An isoleucine near the C-terminus is the most distinctive residue of this site on a Corynebacterium 3'-5' exonuclease: it sits in a loop, and several side chains of the starting nanobody gather around it. Every binding effect described here, like every structure, is computed rather than measured.

The target sequence is: MDIETTGLDPHSDRIIEIAATRIVNGRVTESFHTLVNPAVRLSPFITDLTGLSDGLLATAPRFEEITDELTAFLHLDGSIPGDTTPAENLSPAQDSATDTLVGHNVQFDYAFLQSELIRAALATDQAYRPYTPRLLCTAEAARALIPREKVGRYRLDRLAELLNTAHKPRHRAQADVAATMDLVVELSKLPIEV

The starting nanobody is: QVQLQESGGGLVQAGGSLRLSCAASGNTSGIFLVGWYRQAPGKEREFVASILFEINTNYADSVKGRFTISRDNAKNTVYLQMNSLKPEDTAVYYCAVLDFGGPGNTRVDDYWGQGTQVTVSS

Here is the predicted structure of the unmutated complex.
């Protein structure tokens, strides 16, 4: 998963782009992508960084308008696309798979998703359903595999260059998800030593 | 906290086969990368094979087509099937893992087993 935002603070800033890809048994089974109308103006810095404009985002849905599709994609309603097992028939003895949210500095994306889901639940007078995935941060995986002196900072663009990923990040959510997916595969080829 | 135990090593003739096992115990739900490494006497430890989750496998060139890594999630065990063994495969074989934390924790740590001896006679 990757997001673009109006800034760095999940409490005062808003999501403007979401991209995520679901992988099951090494295969892409679903993709999710949307622009989001933040209902605030972008700074010139964010406009220059992402190439997104106030005019473009004004035509995009608000976050509360995409929550049903997003929660279905995240499997928060208990449905699992492609799984024929009814949710009400799952036995306590069955070991059900827990989704892992994978991303570069994924705590950032997670904090924004929580803030937006809580805000949307309040705005629509609906009960908030907690989103508590396991998190695999590709920056932390890179720290475990690559000495700091080789990379300096564990930024997605630096790691994509160092490992020569097929997709390059460009501060747009779909491109950055593709680069992050390549990064996970390239990191797995590195030795677990030192 | 993850503990690893290798087994299945031993003495075998050249051209023979062995299957190594790496059993994981403790908090194993965050294990996402598992690797096999070997160290021959007087040599540095070298990569043999790895598996990312249950899907992406990688092999050292010296073992491609002879060795196969696989995972059994029900037993929390990773296997290395070693076929067409050569005297050059003689080493101590180690398993190692990368593990990520629980919900809201992104720290990644590595864990190593104690190793198992494989000896291939000519």
């Amino acid at each position: 998963m990757d997001i673009e935002t109006t800034g760095l603070d999940p409490h005062s800033d808003r999501i403007i782009e979401i991209a995520a890809t679901r992988i099951v048994n090494g295969r892409v089974t679903e993709s999710f992508h949307t622009l989001v109308n933040p209902a605030v103006r972008l700074s010139p810095f964010i406009t220059d960084l992402t190439g997104l404009s106030d005019g473009l985002l004004a035509t995009a849905p608000r976050f509360e308008e995409i929550t049903d599709e997003l929660t279905a994609f995240l499997h928060l309603d208990g449905s699992i696309p492609g799984d024929t097992t009814p949710a009400e028939n799952l036995s306590p003895a069955q070991d059900s798979a827990t989704d892992t949210l994978v991303g570069h500095n994924v705590q950032f994306d997670y904090a924004f998703l929580q803030s937006e889901l809580i805000r949307a639940a309040l705005a629509t007078d609906q009960a908030y359903r907690p989103y508590t995935p396991r998190l695999l941060c590709t920056a932390e995986a890179a720290r475990a595999l690559i000495p700091r002196e080789k990379v300096g900072r564990y930024r997605l663009d630096r790691l994509a260059e160092l490992l020569n990923t097929a997709h390059k990040p460009r501060h747009r959510a779909q491109a950055d998800v593709a680069a992050t997916m390549d990064l996970v595969v390239e990191l797995s080829k590195l030795p677990i030593e030192v | 906290q993850v503990q690893l135990q290798e087994s299945g090593g031993g003495l075998v003739q050249a051209g023979g086969s062995l299957r190594l096992s790496c059993a994981a115990s403790g908090n194993t739900s965050g294990i996402f990368l598992v690797g096999w490494y070997r160290q021959a006497p007087g040599k540095e430890r070298e990569f043999v094979a790895s598996i990312l989750f249950e899907i992406n496998t990688n092999y050292a060139d010296s073992v491609k087509g002879r060795f196969t890594i696989s995972r059994d999630n029900a037993k929390n065990t990773v296997y290395l099937q070693m076929n067409s063994l050569k005297p050059e495969d003689t080493a101590v074989y180690y398993c190692a893992v990368l593990d990520f934390g629980g919900p809201g924790n992104t720290r990644v740590d590595d864990y190593w087993g104690q190793g198992t001896q494989v000896t291939v006679s000519s």

Numbering is sequential along each chain, with no antibody scheme applied. That isoleucine is the target's I192, contacted by the binder's L33, Y37, L98, D110 and W112. The site also includes the target's strand from R134 to C137 and the helical stretches around A141 and S188. Each variant is compared with the template, meaning the best design so far.

## Variant 1: L52→F + D99→K

The L52→F + D99→K variant is predicted to lose a great deal of affinity. In CDR2, F52 rests on the target's V184 and S188 just as leucine does, but the binder's L33 loses its contact with S188. CDR3 position 99 has no stable partner as either aspartate or lysine. The ring may crowd its neighbor, though the charge reversal could also be responsible.

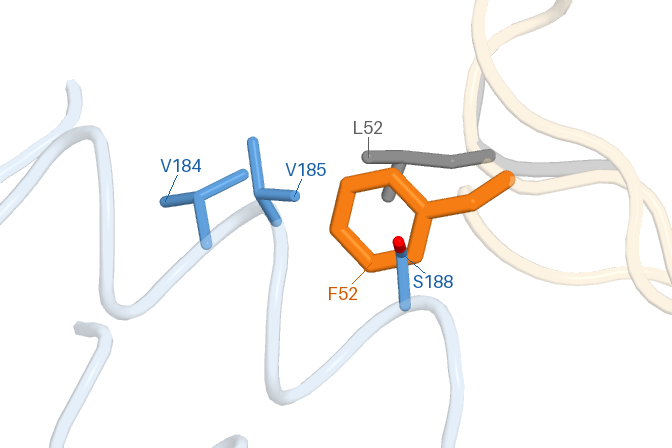
L52→F beside the target's V184, V185 and S188, with the old side chain gray, the new one orange and target residues blue. Here and below, any dashes link polar atoms that lie close in one sampled model; the description keeps to bonds found in a majority of the models.

## Variant 2: F53→Y

Against the target, the F53→Y variant is predicted to perform on par with the template. F53 in CDR2 lies against the target's L136, whereas tyrosine only grazes L136 and the target's T100. The binder's I55 also lets go of the target's N25. The hydroxyl seems tolerated but earns nothing, so phenylalanine stays.

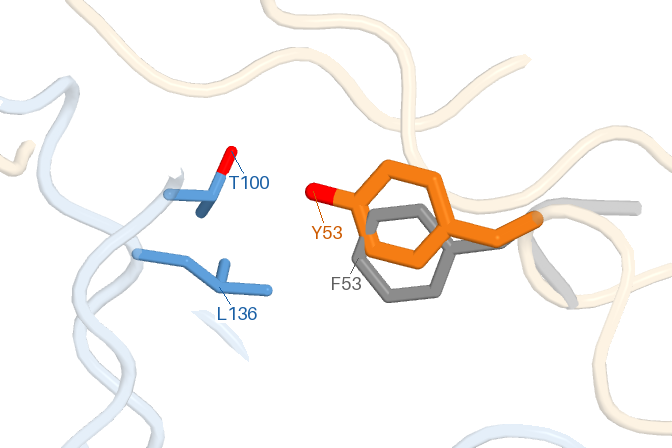
F53→Y with the target's T100 and L136.

## Variant 3: V97→F + D110→E

Applied to the template, V97→F + D110→E disfavors binding in the prediction. Both CDR3 positions keep their relationship with the target's I192, with 97 brushing it and 110 packed against it. Elsewhere, the binder's P103 gains contact with the target's T132 and P133, while the hydrogen bonds from binder S29 to target R134 and from the binder's G104 backbone to target Q107 disappear. That suggests a shift in the loops, which either edit could cause.

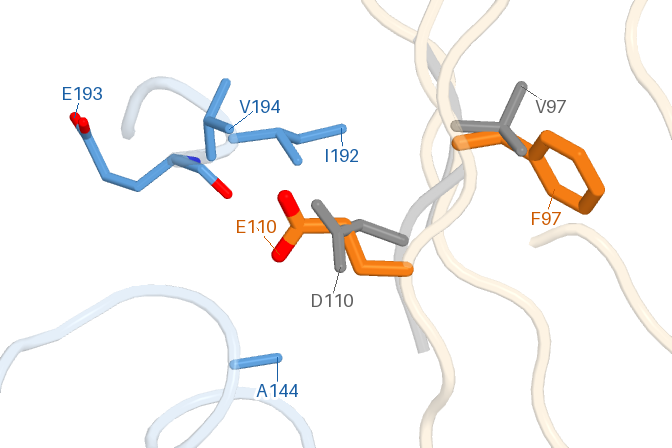
V97→F + D110→E near the target's A144, I192, E193 and V194.

## Variant 4: F53→P

With F53→P, the binder is expected to bind more weakly than the template. Proline gives up the contact with the target's L136. The binder's E54 then takes over from I55 at the target's N25 and G26, adding a backbone hydrogen bond to G26. Since tyrosine is tolerated here, the likely problem is losing the aromatic ring, constraining the CDR2 backbone, or both.

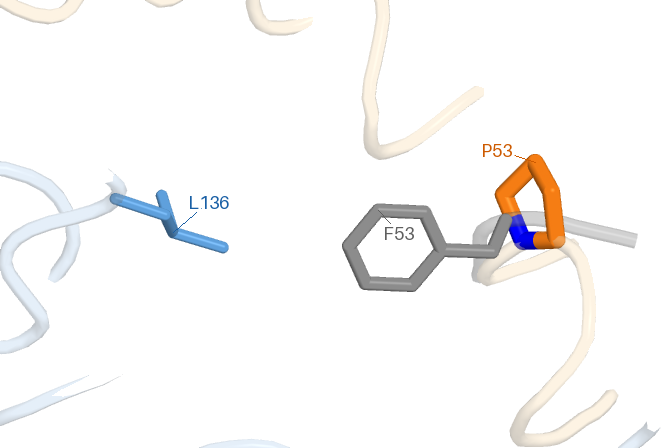
F53→P next to the target's L136.

## Variant 5: F32→A + G101→A

The F32→A + G101→A variant suffers a large loss of predicted affinity. No reliable complex emerges, so there are no new contacts to read. In the template, F32 in CDR1 spans the target's L136 and A141, a hydrophobic patch that alanine would leave largely uncovered. G101 has no lasting contact, but may give CDR3 needed backbone freedom. The two effects cannot be separated here.

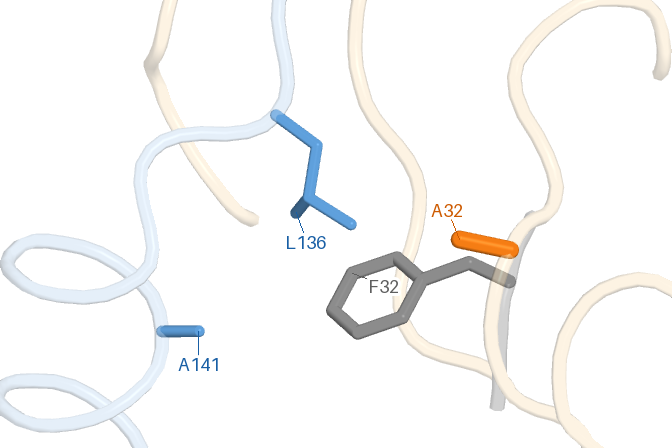
F32→A with the target's L136 and A141.

## Variant 6: S29→E + G101→D

The S29→E + G101→D variant is predicted to perform far worse than the template. Its placement on the target is again uncertain. S29 in CDR1 hydrogen-bonds to the target's R134, and glutamate might look like a natural partner for that arginine. The result says little about that pairing, because the binder's G101 is replaced at the same time.

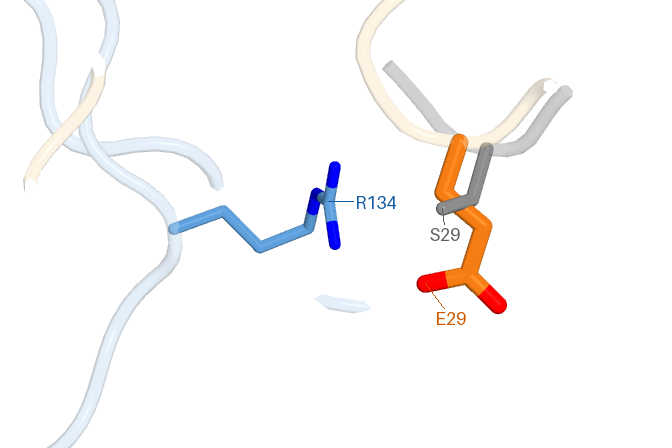
S29→E near the target's R134, with the variant laid onto the earlier design's pose.

## Variant 7: F32→I + I55→R

Applied to the template, F32→I + I55→R strongly disfavors predicted binding. The binder finds no dependable position on the target. Isoleucine at 32 is still hydrophobic, but lacks the flat ring that covers the target's L136 and A141. Arginine at 55 puts a long, charged chain where CDR2 meets the target's N25 and G26. Either could be costly.

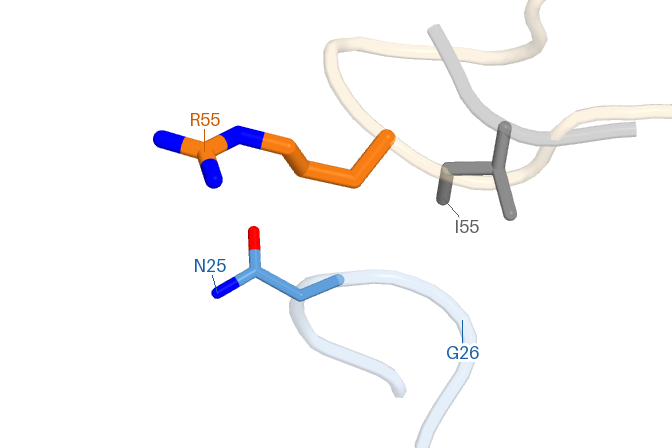
I55→R beside the target's N25 and G26.

## Variant 8: S29→G

With S29→G, the binder is predicted to bind more strongly than the template. Position 29 still hydrogen-bonds to the target's R134, now through its backbone, so the serine hydroxyl is dispensable. Glycine plausibly lets CDR1 adopt a shape that presents its main chain to the arginine with less strain. This variant becomes the template.

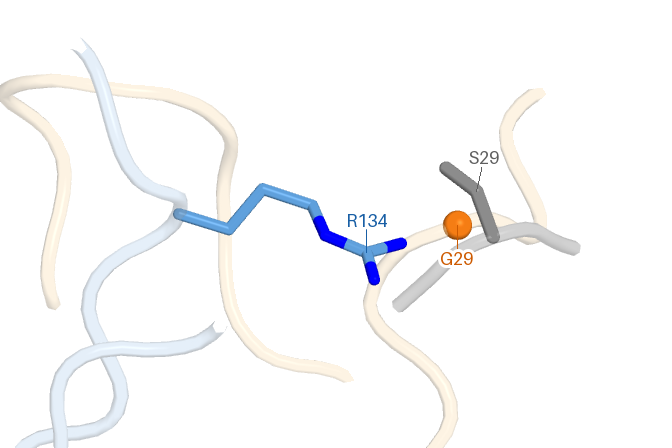
S29→G with the target's R134.

## Variant 9: G101→S + T106→S

The G101→S + T106→S variant loses much of its predicted affinity. The binder's T106 in CDR3 nestles against the target's L135 and C137, while serine, lacking the methyl group, merely skims the target's E140. Position 101 loses its faint touch on L135, and the binder's I55 leaves the target's N25. Lost threonine packing is a reasonable explanation, but this is also another poor result with G101 replaced.

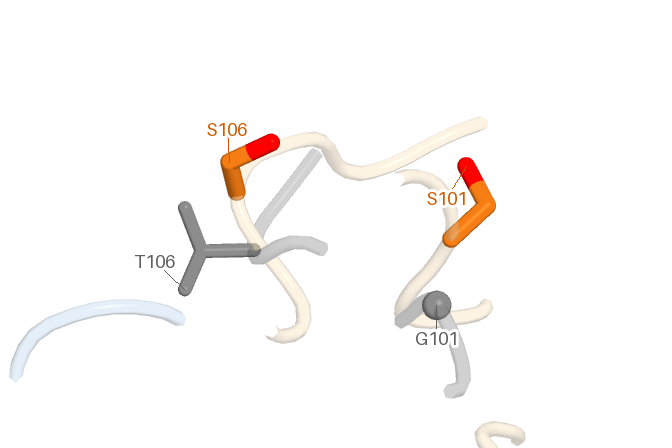
G101→S + T106→S, with the old binder laid onto the new pose and no target residue near enough to draw.

## Variant 10: F32→L

Against the target, the F32→L variant fares far worse than the template in the prediction. Leucine keeps the contact with the target's L136 but no longer reaches A141, and the binder's I55 slips off the target's N25. This edit isolates position 32, and suggests that hydrophobicity alone is not enough: the ring seems needed to bridge strand and helix. That also fits the alanine and isoleucine variants.

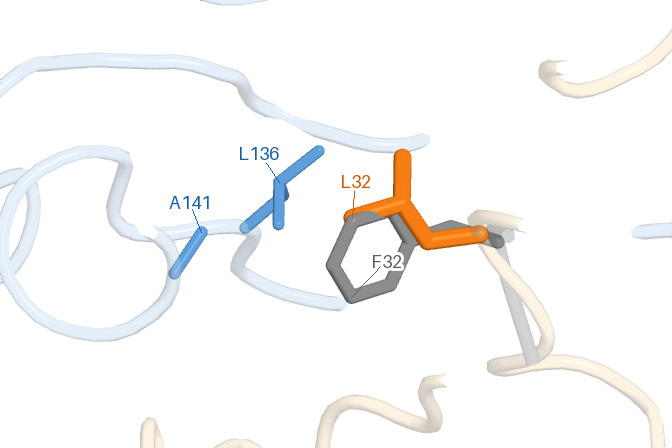
F32→L with the target's L136 and A141.

## Variant 11: G29→F

Applied to the template, G29→F is computed to disfavor binding. The backbone hydrogen bond to the target's R134 survives, and the ring finds no partner. The contacts alone do not explain the drop, though giving up glycine's flexibility in CDR1 could.

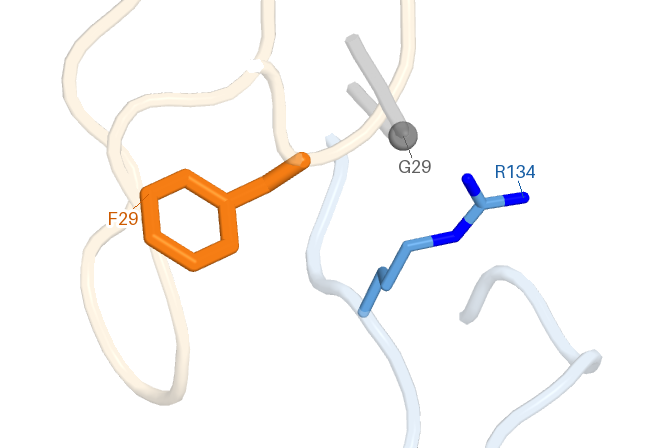
G29→F beside the target's R134.

## Variant 12: G29→W

With G29→W, the binder is expected to bind more weakly than the template. Tryptophan keeps the backbone hydrogen bond and also lies against the target's R134, as aromatic rings often do with arginine. That extra contact does not pay for the change. Serine, phenylalanine and tryptophan all trail glycine, which points to backbone freedom mattering more here than side-chain packing.

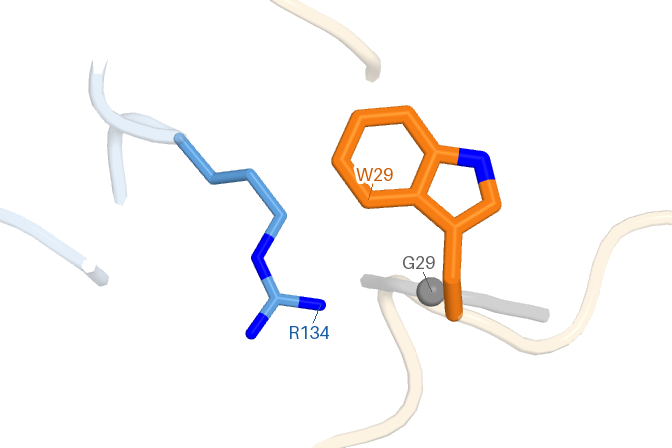
G29→W beside the target's R134.

## Variant 13: D110→K

The D110→K variant gains predicted affinity. Lysine keeps the packing against the target's I192 and adds a hydrogen bond to the backbone of E193, a residue that the binder's framework W112 now contacts too. The gain comes even though binder S50 loses its hydrogen bond to the backbone of target S188, and binder N58 leaves target K189.

Lysine can donate a hydrogen bond where aspartate and glutamate ordinarily cannot, and its positive charge probably suits this acidic tail better. K110 joins G29 in the template.

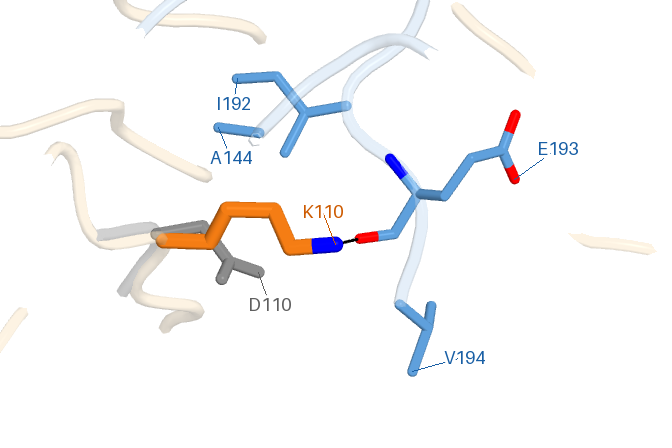
D110→K among the target's A144, I192, E193 and V194.

## Variant 14: E54→N + D99→N

The E54→N + D99→N variant is predicted to perform better than the template. Neither position, in CDR2 and CDR3 respectively, holds a stable target contact before or after, so the contacts offer no explanation. Both edits replace a negative charge with a neutral amide, which might ease longer-range repulsion or settle the loops. Neither can be credited alone, and both are carried forward.

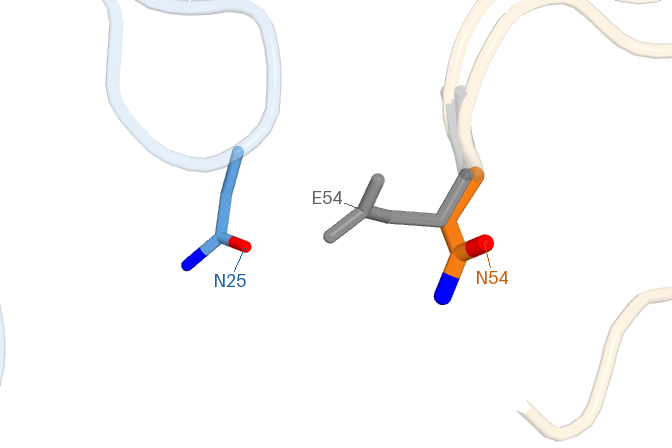
E54→N near the target's N25.

## Variant 15: L33→Y

Applied to the template, L33→Y sharply disfavors modelled binding. No trustworthy arrangement of the complex is found. L33 in CDR1 fits against the target's S188 and I192, in the middle of the cluster around that isoleucine. A larger, rigid ring with a polar tip probably has no room there.

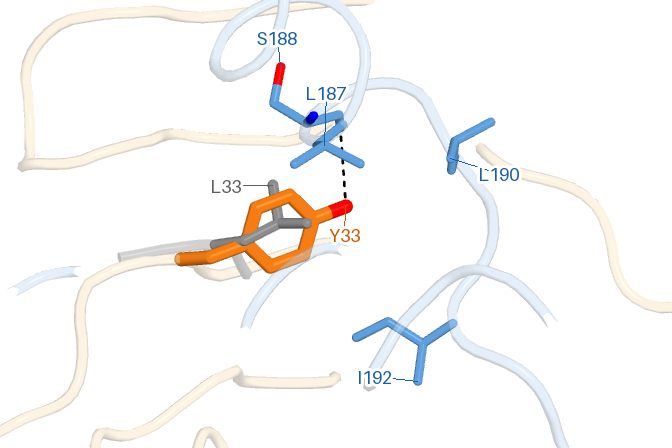
L33→Y with the target's L187, S188, L190 and I192.

## Variant 16: P103→Y

With P103→Y, the binder is predicted to bind about as strongly as the template. Proline in CDR3 only brushes the target's P133, while tyrosine lies across T132, P133 and R134. The broader contact brings no clear benefit, perhaps because it is offset by losing proline's rigidity. The template keeps P103.

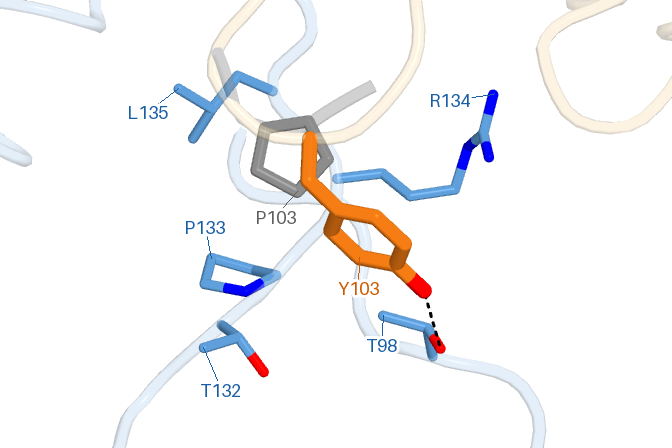
P103→Y with the target's T98, T132, P133, R134 and L135.

## Variant 17: L52→M

The L52→M variant loses predicted affinity. Methionine meets the same target residues as leucine, V184 and S188, so the difference is not in the partners. Leucine's compact, branched shape may fit this helix surface better than a flexible chain. The earlier phenylalanine variant is consistent with that, although it carries a second edit.

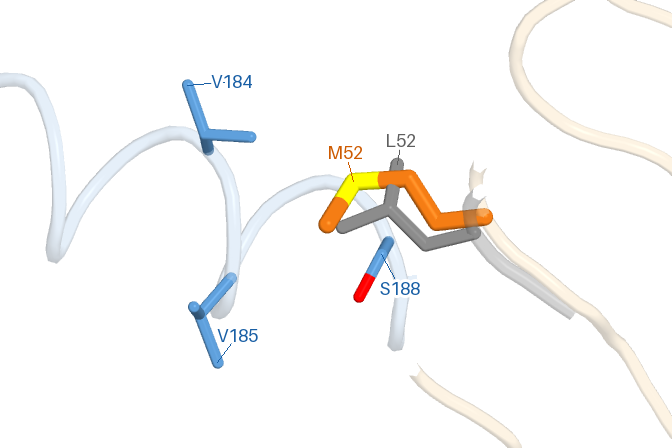
L52→M beside the target's V184, V185 and S188.

## What the target wants

The best design overall is variant 14, which carries S29→G + E54→N + D99→N + D110→K. It is predicted to bind far better than the starting nanobody, with a confidently modelled interface.

Its sequence is: QVQLQESGGGLVQAGGSLRLSCAASGNTGGIFLVGWYRQAPGKEREFVASILFNINTNYADSVKGRFTISRDNAKNTVYLQMNSLKPEDTAVYYCAVLNFGGPGNTRVDKYWGQGTQVTVSS

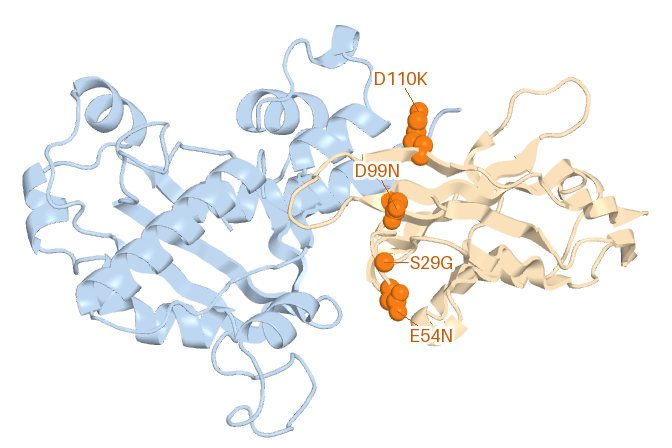
The final complex, with the target pale blue, the binder pale orange and the side chains that differ from the start as orange spheres.

The predictions favor keeping the hydrophobic contacts intact and adjusting the residues around them. The target's I192 is surrounded by the binder's L33, Y37, A96, L98, K110 and W112. Along the target's strand, the binder's F32, F53 and F100 meet L136 and its T106 meets L135 and C137, while its V108 covers the helix at E140, A141 and A144. Several of these, including Y37, L98, F100, V108 and W112, are never edited, so their importance is inferred from contacts alone.

Among the binder positions tried, the predictions favor phenylalanine at 32, leucine at 33 and 52, an aromatic ring at 53, and lysine at 110 to reach the target's E193 backbone. Glycine does best at 29, although its bond to R134 is not among the final model's steady contacts. Asparagines at 54 and 99 are favored as a pair.

The things to avoid are a smaller side chain at 32, tyrosine at 33, proline at 53 and large aromatics at 29. G101 and T106 are safest left alone, though both are only ever changed alongside another edit. Extra contact is not enough by itself, as W29 and Y103 show: each touches more of the target without improving predicted binding.